The starting design is a 112-residue nanobody set against the ribonuclease P protein component of Rippkaea orientalis.

Target sequence: MGLPKLNRLKSPREFQAVYQRGQRYQSDRLVLRVLWITDKTSNPAPTQFGIAISQKVSKKAVVRNRLKRQIKGAIRVLLPFIAPGAKIVISVRGNVSECQYEHFLRELKKLLIKAKIIYGHTREYFL

Starting binder: EVQLVESGGGLVQAGGSLRLSCVASGINIEGNSIAWYRQPPGNERDWVATIYESMTAYADSVKGRFTVSRDNAKNTLYLQMNSLEPEDTATYYCWDYGHNIWGQGTLVTVSS

Residues are numbered sequentially along each chain, without an antibody numbering scheme. Every structure and outcome here comes from computation, and none from measurement.

The nanobody sits on a largely nonpolar stretch of the target running from Leu79 to Pro84. Binder Ser33, in CDR1, rests on target Pro80 and hydrogen bonds to its backbone. Binder Tyr52, in CDR2, covers target Pro80 and Phe81, while binder Tyr97, in CDR3, lies against target Leu79 and Pro80. Binder Tyr37, Trp95 and Trp102 gather around target Pro84.

To one side, binder Arg45, Asn100 and Trp102 meet the target loop containing Asn43, Pro44 and Pro46, and binder Gln39 and Glu44 reach target Lys40. Elsewhere, binder Trp47 touches target Tyr119, binder Asp60 hydrogen bonds to target His121, and binder residues 55 to 57 meet target Tyr125. Each design below is made from, and compared with, the best one so far, called the parent.

Introduced into the binder, Thr56→Leu/Gly98→Val gives a predicted affinity that is severely compromised. In the parent, Thr56 hydrogen bonds through its backbone to target Tyr125, and Gly98 in CDR3 grazes target Leu6. The variant cannot be placed reliably on the target. A branched valine may restrict a loop that glycine leaves flexible, but either substitution could be responsible.

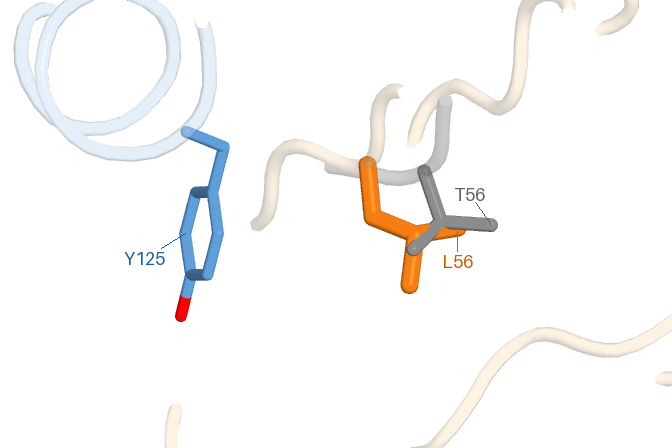
Thr56→Leu near target Tyr125, with the old side chain in gray, the new one in orange and the target in blue. In every panel, a dashed line is a polar contact in that particular model; some don't hold up in repeat predictions, and the text doesn't count them.

Predicted binding to the target under Ser33→His/Asn100→Ser is greatly impaired. The small Ser33 hydrogen bonds to the backbone of target Pro80, and Asn100 leans on target Pro46. No dependable arrangement emerges for the variant, so its contacts are unknown. A histidine ring may be too large for the space that serine occupies.

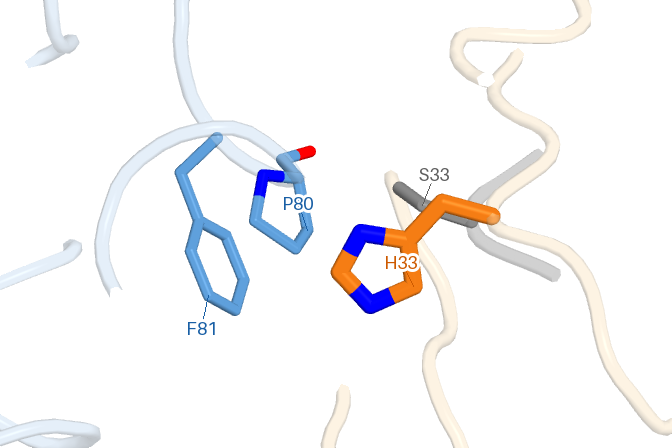
Ser33→His, overlaid on the parent's pose, beside target Pro80 and Phe81.

Under Tyr52→His/Tyr97→Pro, the interface is expected to become weaker. Both parent tyrosines lie against target Pro80, and aromatic faces generally pair well with proline rings. Histidine offers a smaller, more polar ring, while proline removes the aromatic face and constrains the CDR3 backbone. Either could explain why the binder's position becomes uncertain.

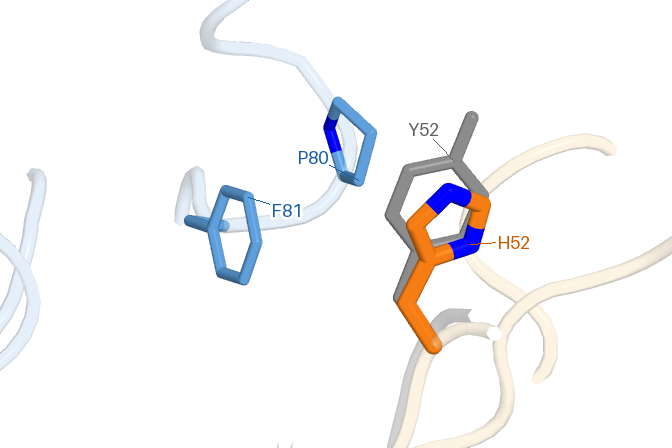
Tyr52→His, overlaid on the parent's pose, with target Pro80 and Phe81.

Carrying Tyr52→Arg/Tyr97→Ser, the binder is predicted to bind far less well than the parent. The two rings that cover target Leu79, Pro80 and Phe81 give way to a flexible, charged chain and a small hydroxyl group. The model settles on no trustworthy complex, plausibly because this nonpolar patch loses much of its cover.

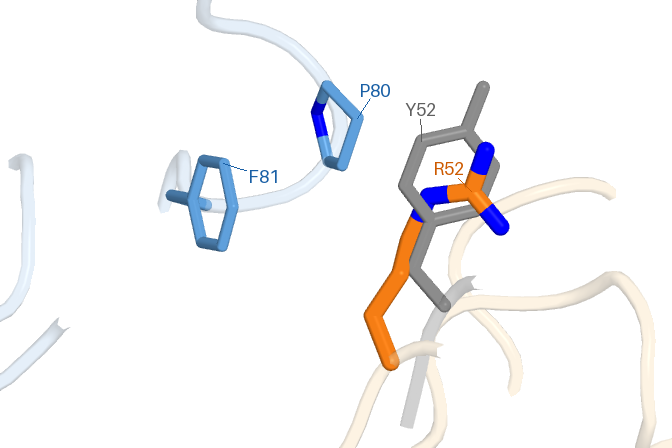
Tyr52→Arg beside target Pro80 and Phe81.

Thr50→Ser in the binder sharply weakens computed binding. This CDR2 threonine only brushes target Pro80, and serine keeps its hydroxyl while dropping one methyl group, yet the variant has no reliable placement. The contacts do not explain so large an effect. Threonine's branching may support the strand leading into the CDR2 loop.

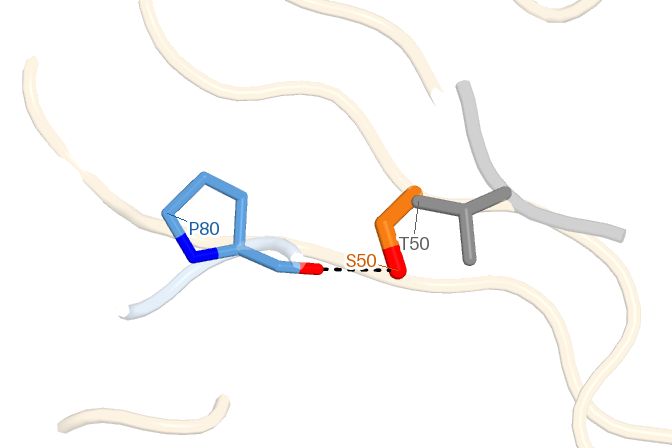
Thr50→Ser next to target Pro80.

Once in the binder, Tyr97→Ile/Asn100→Met yields a much lower predicted affinity. The parent residues touch target Leu79 and Pro80, and target Pro46, respectively. Both replacements are hydrophobic and might seem suited to those partners, but no convincing complex forms in the model. Matching nonpolar with nonpolar is apparently not enough in this part of CDR3.

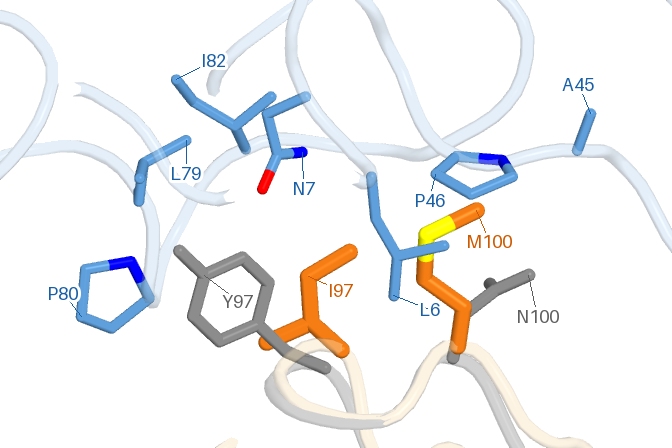
Tyr97→Ile/Asn100→Met, overlaid on the parent's pose, near target Pro46, Leu79 and Pro80.

Modelled binding under Glu30→Ser/Gly98→Asn is greatly improved. Position 30, in CDR1, has no persistent target contact before or after, and Asn98 gives up glycine's faint touch on target Leu6. The gains appear elsewhere: binder Lys63 now hydrogen bonds to target His121, and binder Trp102 to the backbone of target Pro44. The effect seems indirect, perhaps through loop shape or the removal of a charge, and cannot be assigned to either substitution alone. This design becomes the parent.

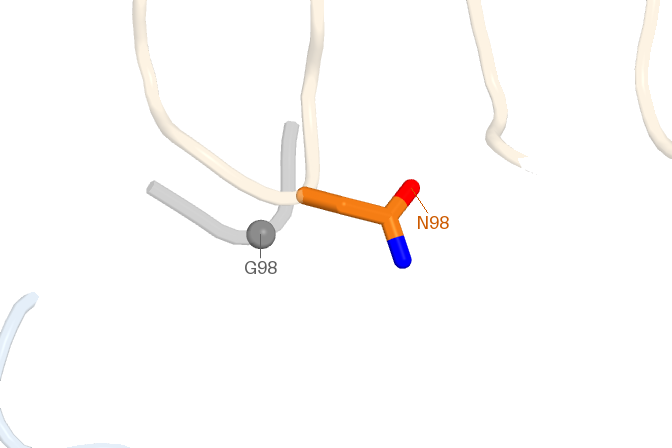
Gly98→Asn, with no target residue close enough to be drawn.

With Ser33→Met/Tyr52→Leu, the interface is predicted to become far weaker. Methionine cannot reproduce serine's hydrogen bond to the backbone of target Pro80, and leucine lacks the flat ring that Tyr52 lays on target Pro80 and Phe81. These are likely costs, although the variant's placement is too uncertain to show them.

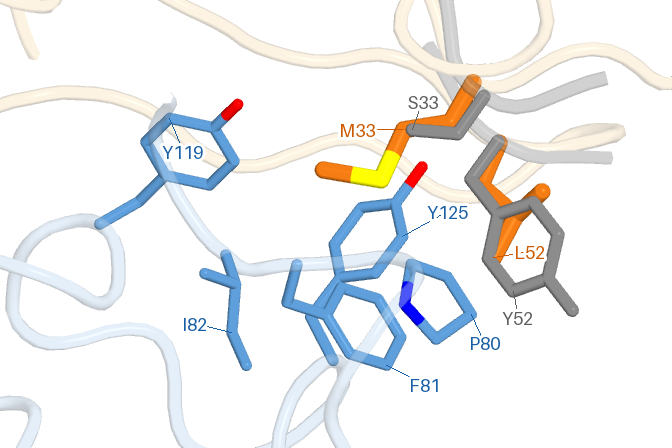
Ser33→Met/Tyr52→Leu among target Pro80, Phe81, Ile82, Tyr119 and Tyr125.

Carrying Tyr97→Asn, the binder is improved in predicted binding relative to the parent. Where tyrosine simply lies against target Leu79 and Pro80, asparagine hydrogen bonds to the backbone of both. The target passes from helix to loop here, and such junctions often leave backbone groups free for a short amide to pair with. The new bonds probably account for the gain, which comes despite a lost contact between binder Glu44 and target Lys40. Asn97 is carried forward.

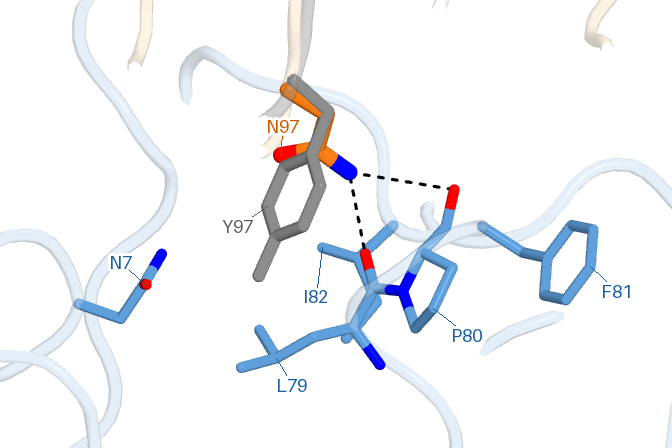
Tyr97→Asn with target Leu79, Pro80 and their neighbors.

Tyr52→Gly/Asn100→Ala in the binder greatly weakens predicted binding. Ala100 still rests on target Pro46, as asparagine does, but Gly52 loses the tyrosine's hold on target Pro80 and Phe81. Binder Asp60 also loses its hydrogen bond to target His121, and added packing of binder Glu44 and Arg45 against target Lys40 and Asn43 does not compensate. The missing ring is the likelier cause, though it is not tested alone.

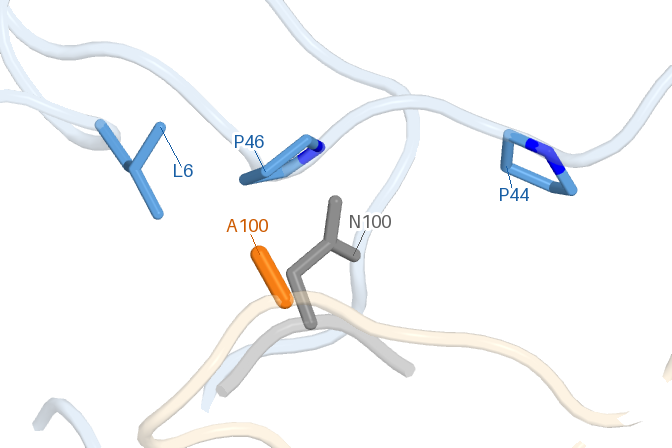
Asn100→Ala near target Leu6, Pro44 and Pro46.

Introduced together, Thr56→Ile/Trp95→Tyr give a computed affinity that is badly compromised. Thr56 has no lasting contact in this parent, and Ile56 gains a backbone-to-backbone hydrogen bond with target Tyr125. However, Tyr95 fails to keep tryptophan's contact with target Pro84, and the binder docks differently. A single ring may be too small to stand in for the indole.

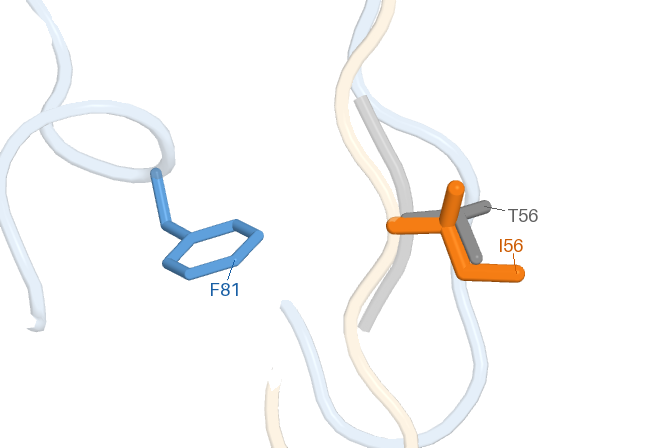
Thr56→Ile near target Phe81, with the parent overlaid on the variant's pose.

Predicted binding under Thr56→Ser/Tyr58→Val is essentially preserved. Neither threonine nor serine at position 56 holds a steady contact. Tyr58 hydrogen bonds through its backbone to target His121, whereas Val58 only skims that residue. This edge of CDR2 appears to tolerate smaller side chains, but with no clear gain the parent stays.

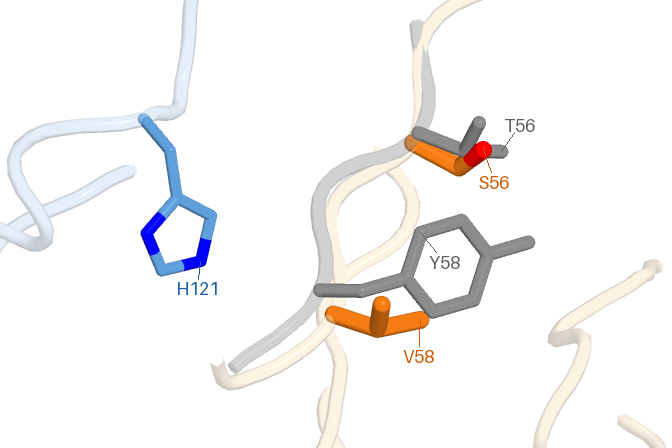
Thr56→Ser/Tyr58→Val beside target His121.

Under Ser33→Ile/Asn100→Ser, the modelled interface becomes much weaker. Ser100 keeps the contact with target Pro46, while Ile33 presses on target Leu79 and Pro80 without serine's hydrogen bond. The binder shifts and picks up some packing elsewhere, but its Tyr52 leaves target Phe81, its Asn97 loses the bond to target Leu79, and its Trp102 leaves target Pro84. Extra bulk at position 33 may push the central contacts out of register.

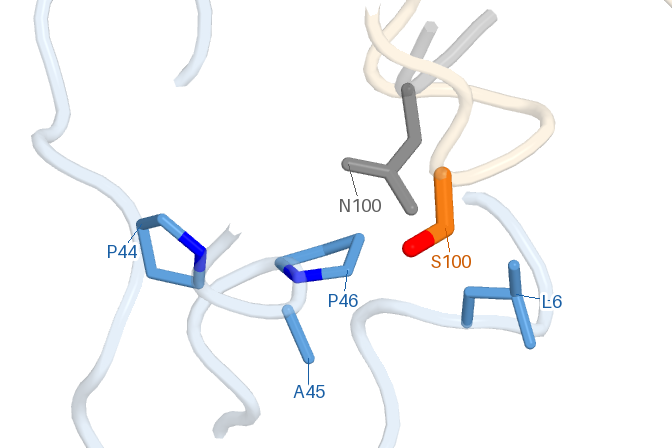
Asn100→Ser with target Leu6, Pro44, Ala45 and Pro46.

Bearing Tyr52→Ile/Asn97→Glu, the binder falls far below the parent in predicted binding. Isoleucine removes the ring over target Pro80 and Phe81. Glutamate is longer than asparagine, and its charged carboxylate cannot donate hydrogen bonds to the backbone of target Leu79 and Pro80. Both changes may hurt, but there is no reliable structure to check.

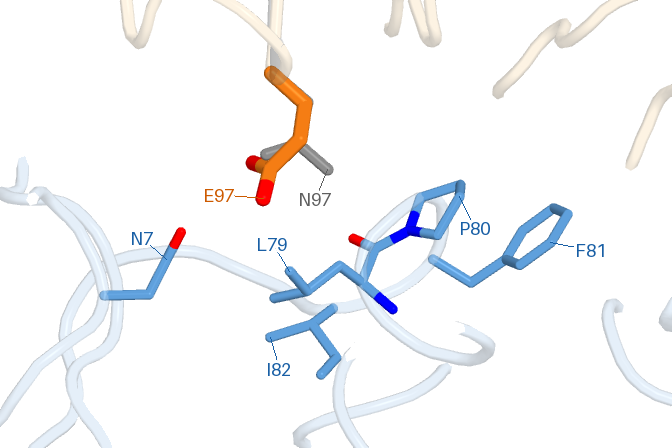
Asn97→Glu, overlaid on the parent's pose, near target Leu79 and Pro80.

Trp95→Glu in the binder strongly weakens modelled binding. Tryptophan's contact with target Pro84 disappears, glutamate finds no stable partner, and the binder adopts another orientation. This single substitution shows that position 95 matters in its own right. Together with the Tyr95 design, it suggests a need for tryptophan's broad nonpolar surface.

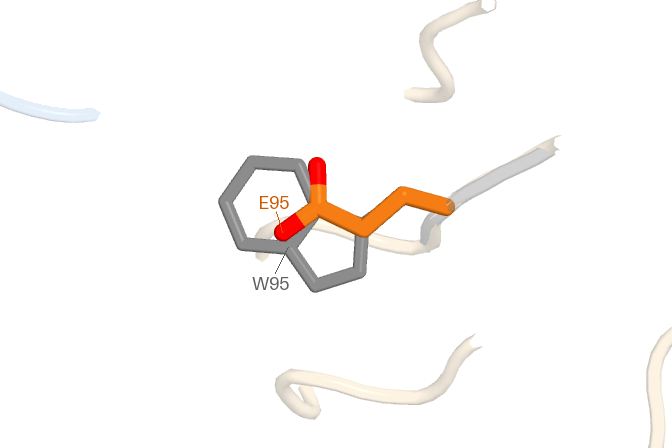
Trp95→Glu, with the parent overlaid on the variant's pose and no target residue near enough to draw.

Placed in the binder, Tyr52→Gln/Asn97→Asp gives a far poorer predicted affinity. Aspartate has nearly the shape of asparagine but lacks the amide NH2 that can donate to the backbone carbonyls of target Leu79 and Pro80. Glutamine, meanwhile, offers no ring to target Pro80 and Phe81. The complex is left ill-defined, and the two possible costs cannot be separated.

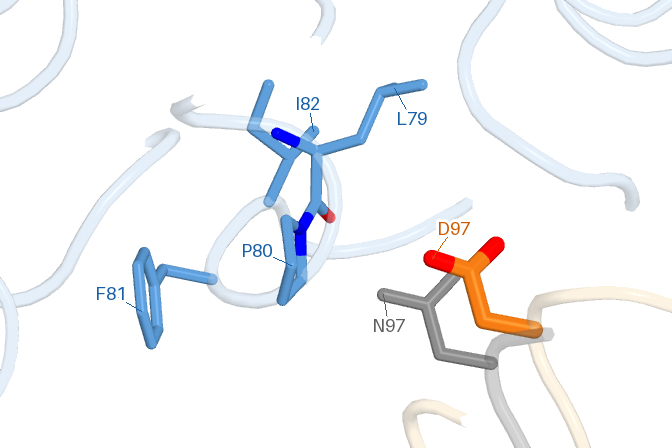
Asn97→Asp beside target Leu79, Pro80, Phe81 and Ile82.

Computed binding to the target under Ala57→Leu/His99→Asn is improved. Ala57, in CDR2, scarcely reaches target Thr122 and Tyr125, whereas leucine nestles against both and against target Phe81. Position 99, in CDR3, only grazes target Leu6 either way. The contacts point to leucine filling a largely nonpolar gap between the target's loop and helix, although no design isolates it. Both substitutions pass into the new parent.

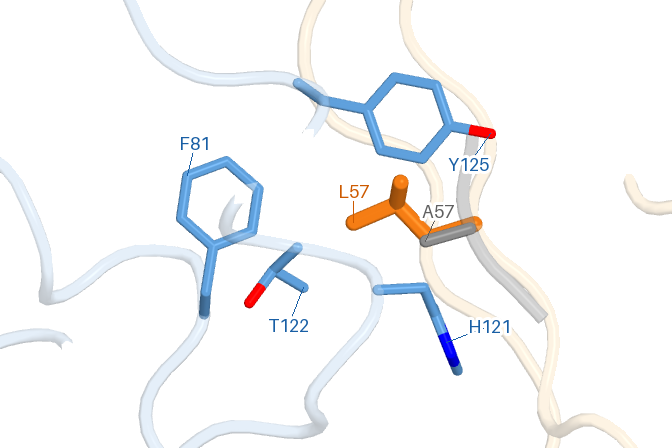
Ala57→Leu among target Phe81, His121, Thr122 and Tyr125.

Under Tyr52→Phe/Tyr58→Trp, the interface is expected to become neither appreciably stronger nor weaker. Phe52 covers target Pro80 and Phe81 as tyrosine does, suggesting that the ring matters more than its hydroxyl. Tyr58 only brushes target His121 in this parent, and Trp58 hydrogen bonds to it through the backbone. Binder Tyr37 also gains a hydrogen bond to target Tyr119. These additions bring no clear benefit, and the parent is kept.

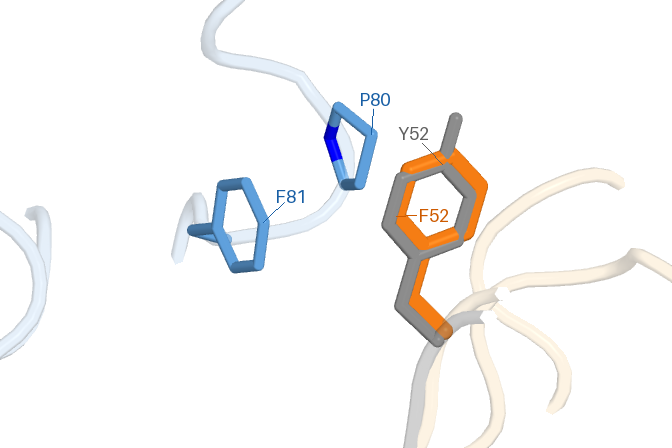
Tyr52→Phe with target Pro80 and Phe81.

The best design overall carries Glu30→Ser/Ala57→Leu/Tyr97→Asn/Gly98→Asn/His99→Asn. It is predicted to bind far better than the starting design, and its interface is modelled with confidence.

Final binder: EVQLVESGGGLVQAGGSLRLSCVASGINISGNSIAWYRQPPGNERDWVATIYESMTLYADSVKGRFTVSRDNAKNTLYLQMNSLEPEDTATYYCWDNNNNIWGQGTLVTVSS

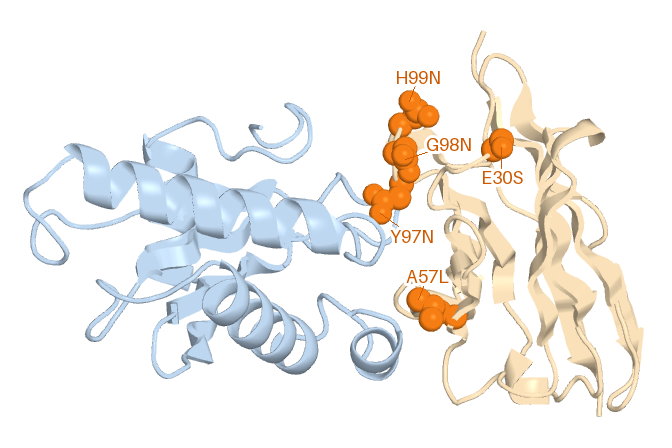
The whole final complex, with the target in pale blue, the binder in pale orange and the side chains that differ from the start as orange spheres.

The predictions favor a binder that meets the target's Leu79 to Pro84 stretch with small polar groups for its backbone and aromatic rings for its side chains. Binder Ser33 and Asn97 supply the hydrogen bonds. Tyrosine or phenylalanine at binder position 52 covers target Pro80 and Phe81, and binder Trp95, with Tyr37 and Trp102, holds target Pro84. Around this center, the favored design has Leu57 reaching target Phe81, Thr122 and Tyr125, introduced along with Asn99, and the Ser30/Asn98 pair, whose benefit appears indirect. Binder position 58 accepts quite different side chains.

The predictions disfavor replacing Trp95 or trimming Thr50 to serine. On the evidence of paired substitutions, they also disfavor bulk at binder position 33, loss of the six-membered aromatic ring at 52, and an acidic side chain at 97. Added hydrophobic bulk seems useful where there is a gap to fill, and costly where it displaces a hydrogen bond to the target's backbone.